# Side-chain swaps in a minibinder against an anti-sigma factor antagonist

The target is an anti-sigma factor antagonist from the PVC group of bacteria.

Target sequence: MEVDVADRRNDNSLTVTSRPQGQAMVVTPVGDVDLTASPLLRQELKKVQGARPGRIIVDLGQVGYMDSSGLATLVEAMQQARKTGARIVLCALTSRVRSIIEIARLDSVFVIAGTVDESLTA

Starting binder, the first baseline: HKKTYMKTEILIRDKKTGKLINRVDHLEDKNGDAKVKAFKDGKKFREAPYFGKIQLKRLIELMKANLPDDGVLTVEDKGEYEEEEN

A model of the two together, with the target as the first chain:
Amino acid sequence: MEVDVADRRNDNSLTVTSRPQGQAMVVTPVGDVDLTASPLLRQELKKVQGARPGRIIVDLGQVGYMDSSGLATLVEAMQQARKTGARIVLCALTSRVRSIIEIARLDSVFVIAGTVDESLTA
Amino acid sequence: HKKTYMKTEILIRDKKTGKLINRVDHLEDKNGDAKVKAFKDGKKFREAPYFGKIQLKRLIELMKANLPDDGVLTVEDKGEYEEEEN
């Protein structure tokens, strides 16, 4: 009997992928970034940063929710980028993610753009 | 009908003038469900569902680490707070 992929749909799982685009790496989480899921985002960001790209773009357009664990993961990535001379840009924030970033007063700390294309030069 | 929360206020003030720059209210009900409201110039500008005390502690740490240059953050436990339900 084949294990049905549908069983995983009920766990509110996060997927995180990355791809090159121009001189940047684009990291794309899809789903919620909460306490249980944020290690997946951390792992992908760590992998991408290990390749020493000059620019990292985090496309948040498919992230409907983020808690303080997700925010801490993004702050950690920003701190690591500063150490290596890379730039990190967040883009395509959904309204809920924008709200938690603004509540935490991180909206002036991150470089934020509207789209991946805009993030290539932000 | 009114709903009771335990309220914690997170206040950011300008250290030179003492002026309140921002306030964030964390409201936790008897079931452990929580929400946050953020205020600037006395008006609520954001509200979001939130989590219990562990996530509040982490939020406070993130805000402290990223304060504006002249900001001072304090945390006040306000105890019971009642809010009108719609």
């Amino acid at each position: 009997m084949e294990v049905d992929v549908a069983d995983r749909r009920n766990d509110n799982s996060l997927t995180v992928t990355s791809r090159p685009q121009g001189q940047a790496m684009v990291v794309t989480p899809v789903g919620d970034v909460d306490l249980t899921a944020s290690p997946l985002l951390r792992q992908e960001l760590k992998k991408v940063q290990g390749a020493r790209p000059g620019r990292i773009i985090v496309d948040l357009g498919q992230v409907g929710y983020m808690d303080s664990s997700g925010l801490a993961t993004l702050v950690e990535a920003m701190q690591q980028a500063r150490k290596t001379g890379a730039r990190i840009v967040l883009c395509a924030l959904t309204s809920r993610v924008r709200s938690i970033i603004e509540i935490a007063r991180l909206d002036s700390v991150f470089v934020i753009a509207g789209t991946v294309d805009e993030s290539l030069t932000a | 009908h009114k709903k009771t929360y335990m309220k914690t206020e997170i206040l950011i003030r300008d250290k030179k003038t003492g002026k309140l720059i921002n306030r964030v209210d964390h409201l936790e009900d008897k079931n452990g469900d929580a929400k946050v409201k953020a205020f600037k110039d006395g008006k609520k500008f954001r509200e979001a569902p939130y989590f219990g005390k562990i996530q509040l502690k982490r939020l406070i740490e993130l805000m402290k680490a990223n304060l504006p240059d002249d900001g001072v953050l304090t945390v006040e436990d306000k105890g019971e707070y009642e809010e009108e339900e719609n």

All structures and binding outcomes here are computer predictions, not measurements.

## Step 1: R46E

Binder R46, on strand 4, lies against target S99, E102 and I103 and forms a salt bridge with E102. Would R46E be expected to bind less well than the baseline?

Result: Yes, less well, so the swap is dropped. No reliable pose emerges, but a glutamate would probably repel target E102.

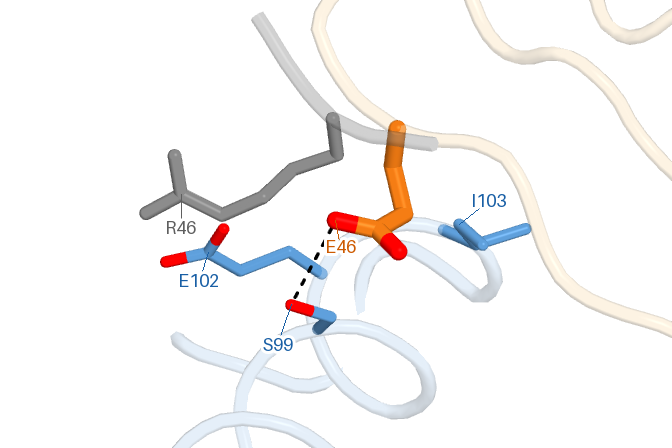
R46E beside target S99, E102 and I103, with the old side chain gray, the new one orange and target residues blue. Dashes in these pictures mark polar contacts in a single prediction; a bond that most other predictions lack is treated as absent in the text.

## Step 2: N66W

Binder N66, on helix 1, touches target L106 and V109. What is the predicted consequence of N66W?

Result: Reduced binding, and the baseline stands. The complex cannot be modelled with confidence; tryptophan may be too bulky for this spot.

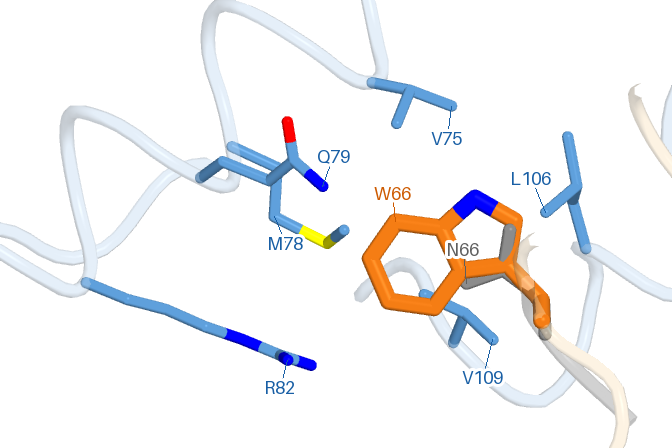
N66W with target V75, M78, Q79, R82, L106 and V109.

## Step 3: G71E

Binder G71, on strand 5, has no stable contact with the target. Could G71E cost the binder some grip?

Result: No, the predicted grip tightens greatly, and G71E joins the baseline. The glutamate forms a salt bridge with target R105, and this added charge pair likely explains the gain.

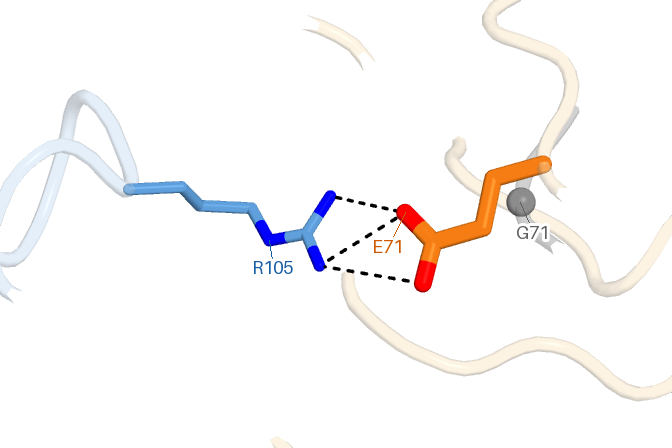
G71E with target R105.

## Step 4: L62V+N66I

On the binder's helix, L62 touches target L71, A72 and V75, while N66 meets target L106 and V109. Is L62V+N66I a favourable change?

Result: Yes, it is predicted to be favourable, and both swaps are kept. V62 holds on to target L71 and A72, I66 covers target V75, R105, L106 and V109, and binder R58 now rests against target S69. Isoleucine plausibly suits this largely nonpolar patch better than asparagine, though the step cannot separate the two swaps.

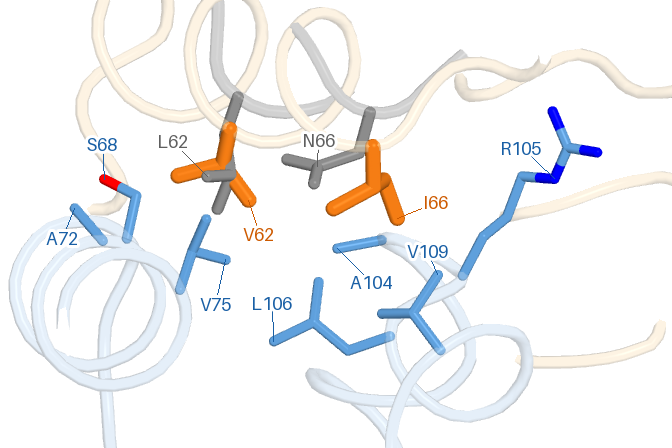
L62V+N66I with target S68, A72, V75, A104, R105, L106 and V109.

## Step 5: N22Y

Binder N22, on strand 2, sits against target R105. Does N22Y improve or worsen predicted binding?

Result: Neither; it looks neutral, and N22 stays. Tyrosine still touches R105 and adds hydrogen bonds to the target backbone at E102 and I103. These may only replace bonds to water.

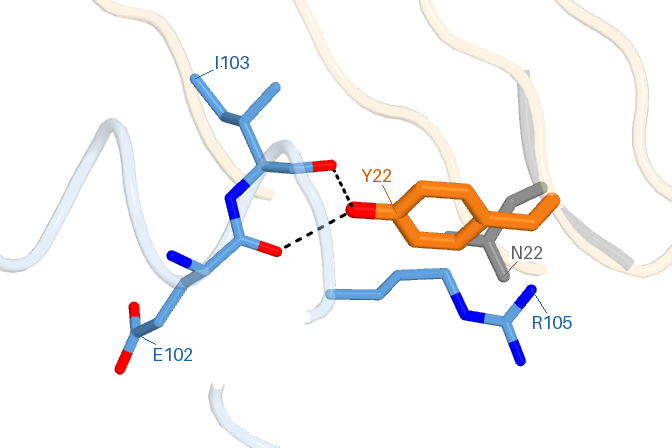
N22Y with target E102, I103 and R105.

## Step 6: A48F

Binder A48, on strand 4, only grazes target I103. Would A48F bind less well than the baseline?

Result: No, it is predicted to bind about as well, and is not adopted. The ring reaches target Y65, R96, I100 and I103, but the contacts do not explain why this brings no benefit.

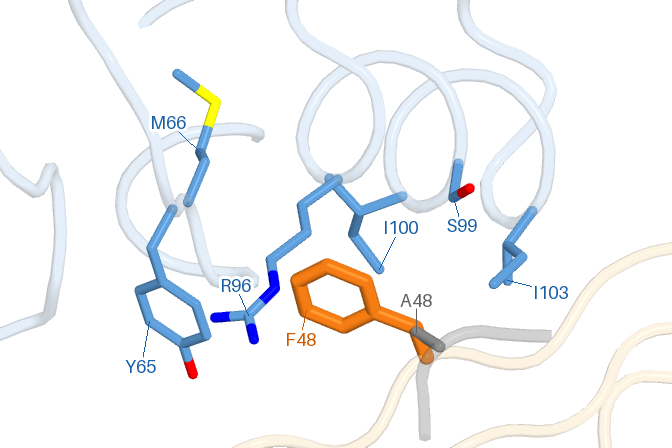
A48F with target Y65, M66, R96, S99, I100 and I103.

## Step 7: I12E

Binder I12, on strand 1, leans on target R105. What does I12E do to binding?

Result: Predicted binding is reduced, so I12 remains. The glutamate still lies against R105 and adds a salt bridge to it. Since binder E71 already pairs with that arginine, a second acid may not repay the loss of a nonpolar side chain.

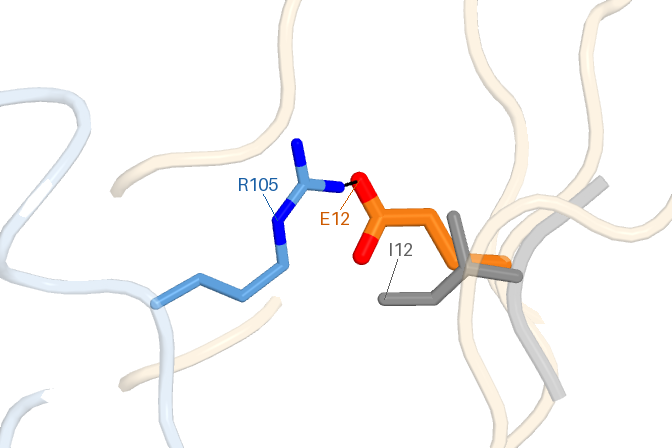
I12E with target R105.

## Step 8: I54V

Binder I54, on the helix, makes no lasting contact with the target. Could I54V loosen the binder's grip?

Result: No, the modelled grip stays as before, and so does the baseline. Valine does not engage the target either, which is probably why trimming this side chain matters little.

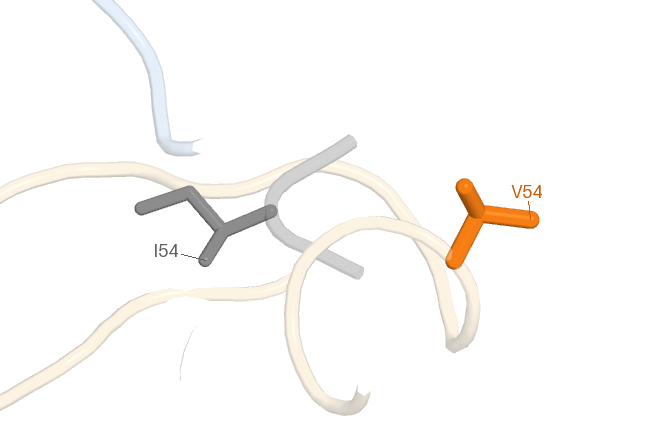
I54V, with the old binder overlaid on the new pose and no target residue close enough to draw.

## Step 9: I66E

Binder I66 nestles against target V75, R105, L106 and V109. Is I66E a favourable swap?

Result: No, it is computed to be unfavourable, and I66 is retained. Glutamate touches target M78, L106 and V109, hydrogen-bonds to Q79 and forms a salt bridge with R82, but leaves V75 and R105. Binder Q55 also gains a hydrogen bond to target S69. The cost of placing a charge on a nonpolar patch probably outweighs these new bonds.

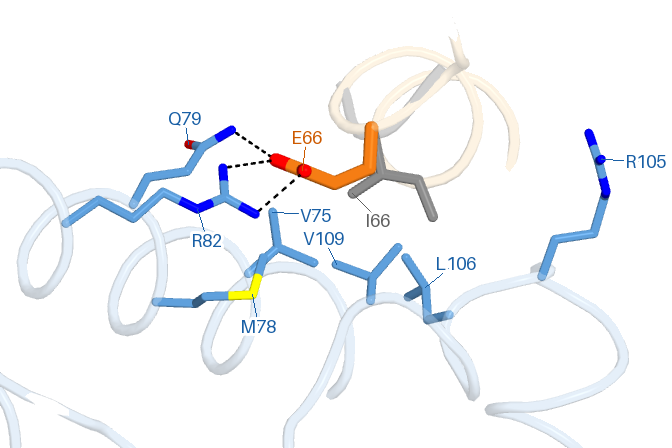
I66E with target V75, M78, Q79, R82, R105, L106 and V109.

## Step 10: Y50N

Binder Y50, in a loop, just brushes target Y65. Does Y50N improve or worsen binding?

Result: It improves predicted binding and enters the baseline. Asparagine has no persistent contact with the target, so the contacts leave this gain unexplained.

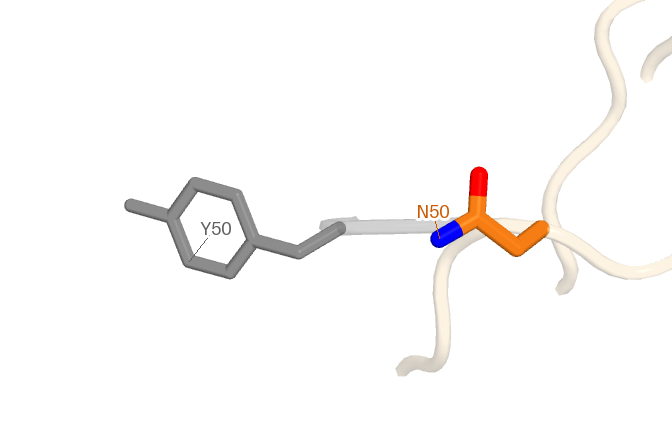
Y50N, with the old binder superimposed on the new pose and no target residue near enough to show.

## Step 11: L59R+I66V

On the binder's helix, L59 touches target A104, and I66 contacts target V75, R105, L106 and V109. Would L59R+I66V bind less well than the baseline?

Result: Yes, far less well in the prediction, and neither swap is kept. R59 only skims target S68, I100, I103 and A104, while V66 loses target R105. Binder V62 gains target L106, but binder F45 and M63 part from target E102 and R105, respectively. A long, charged arginine may fit poorly on this mostly nonpolar surface, although either swap could contribute.

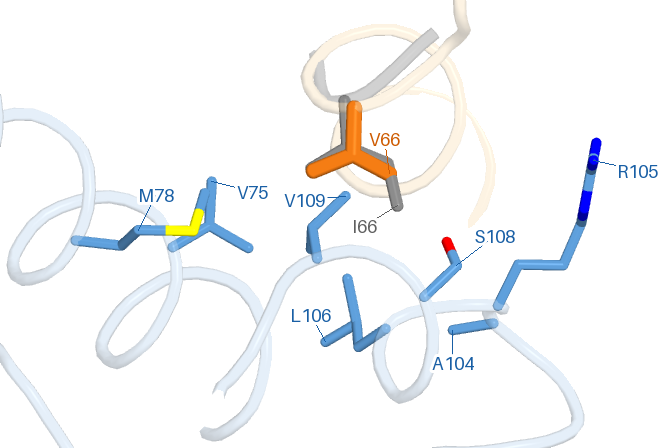
I66V with target V75, M78, A104, R105, L106, S108 and V109.

## Step 12: R46Y+F51H

Binder R46 pairs with target E102 and touches S99 and I103, while the binder's loop residue F51 rests on target I100. What is the consequence of R46Y+F51H for binding?

Result: Predicted binding is sharply reduced, and the baseline holds. Y46 keeps target S99 and I103 but loses E102, and H51 merely grazes target R96. Binder Q55 loses its packing against target D67 and its hydrogen bond to the S68 backbone, and binder M63 leaves target R105. Losing both a salt bridge and a hydrophobic contact is a likely cause, with each swap's share unknown.

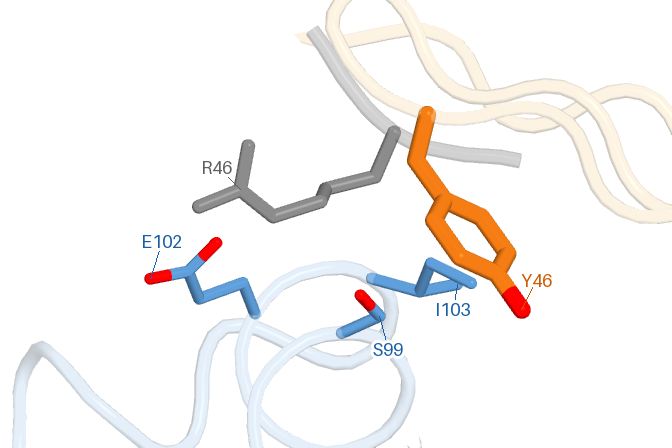
R46Y with target S99, E102 and I103.

## Step 13: Q55F

Binder Q55, on the helix, lies against target D67 and hydrogen-bonds to D67 and S68, including the S68 backbone. Could Q55F cost the binder some grip?

Result: Yes, the predicted grip loosens, so Q55 stays. Phenylalanine touches target L35, and only its backbone still bonds to target S68. Binder F51 gains contacts with target Y65 and D67, but binder F45, L59 and M63 lose target E102, A104 and R105, respectively. The ring's inability to replace glutamine's hydrogen bonds probably drives the decline.

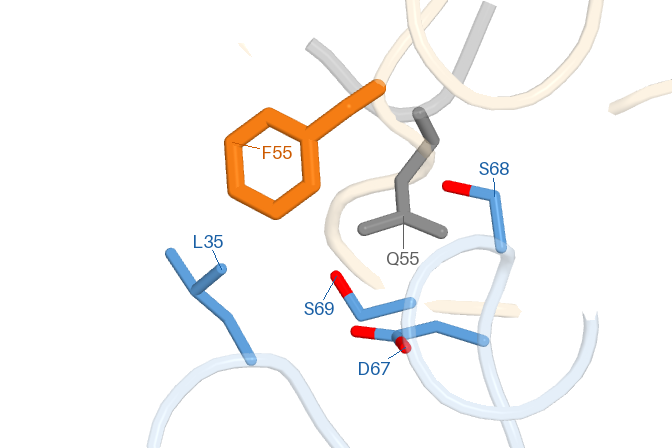
Q55F with target L35, D67, S68 and S69.

## Step 14: N22Q

In the current baseline, binder N22 makes only glancing contact with target R105. Is N22Q favourable for binding?

Result: It is predicted to be neutral and is not carried forward. Glutamine lies against R105 and hydrogen-bonds to the backbone of target I103. As with tyrosine, extra bonding here seems to add little.

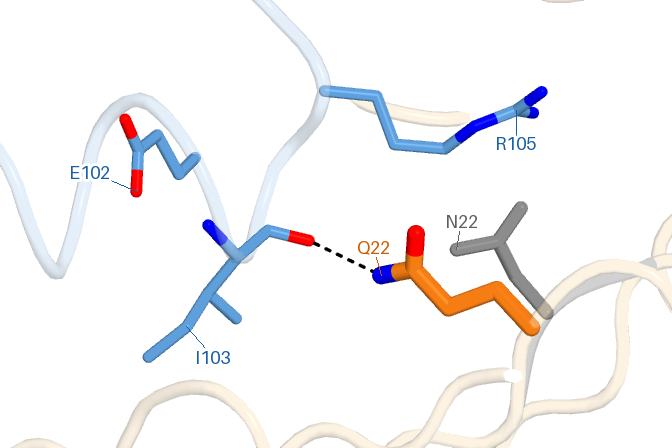
N22Q with target E102, I103 and R105.

## Step 15: I12D

Binder I12 still rests against target R105. Does I12D improve or worsen binding?

Result: It greatly worsens predicted binding and is set aside. Aspartate forms a salt bridge with R105 but no longer packs against it. Binder F45 loses target E102, and binder Q55 loses target D67. Both acids fare worse than isoleucine, and the shorter one may suffer more because it also gives up the packing.

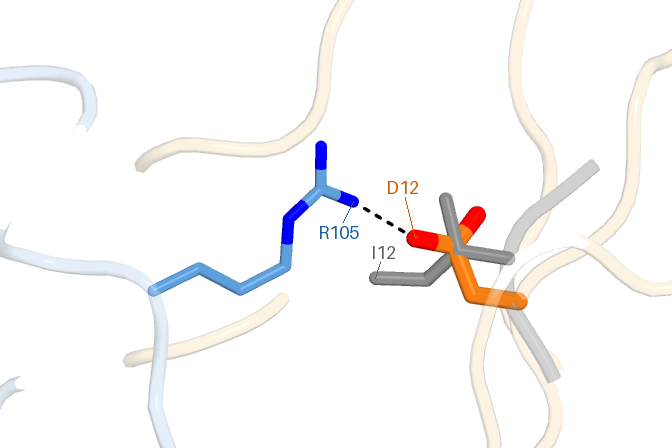
I12D with target R105.

## Step 16: V62I

Binder V62 touches target L71 and A72. Would V62I be expected to bind less well than the baseline?

Result: Yes, less well, and V62 stays. Isoleucine keeps both contacts and adds target S68. Its extra carbon may crowd the place where the binder and target helices meet.

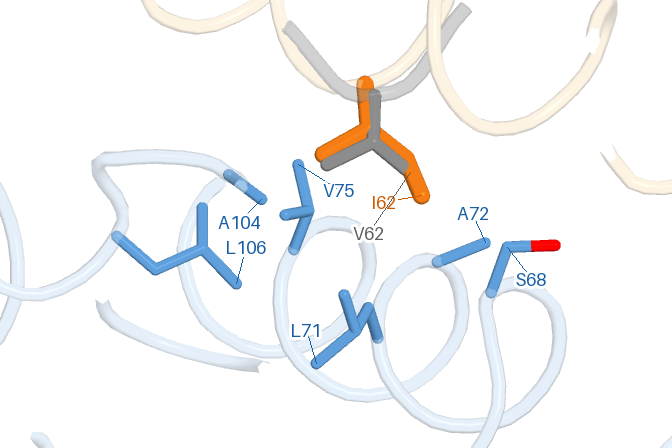
V62I with target S68, L71, A72, V75, A104 and L106.

## The best design

The best design carries Y50N+L62V+N66I+G71E and is predicted to bind far better than the start, with a confidently modelled interface.

Its sequence: HKKTYMKTEILIRDKKTGKLINRVDHLEDKNGDAKVKAFKDGKKFREAPNFGKIQLKRLIEVMKAILPDDEVLTVEDKGEYEEEEN

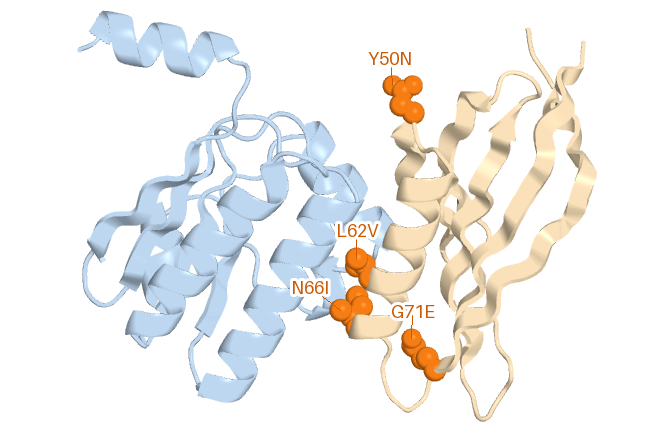
The whole final complex, with the target pale blue, the binder pale orange and side chains that differ from the start as orange spheres.

## What this target wants from a binder

Along the binder's helix, the predictions favour nonpolar side chains of modest size: valine at 62 against target L71 and A72, and isoleucine at 66 against target V75, R105, L106 and V109. Binder L59 and M63 cover target A104. Near target D67, S68 and S69, the best design uses polar partners, with binder Q55 and R58 supplying hydrogen bonds.

On the binder's strands, the predictions favour glutamate at 71 and isoleucine at 12 for target R105, and arginine at 46 for target E102. Binder V24, V36 and A38 meet target I103, though no swap tests them. In the loop, binder F51 covers target I100, and asparagine is preferred to tyrosine at binder position 50 for reasons that remain unclear.

The predictions argue against acids at binder positions 12, 46 and 66, tryptophan at 66, isoleucine at 62 and phenylalanine at 55, as well as the pairs L59R+I66V and R46Y+F51H. Added contacts alone are a poor guide: those at binder positions 22 and 48 leave predicted binding about the same, and new salt bridges at 12 and 66 come with a decline.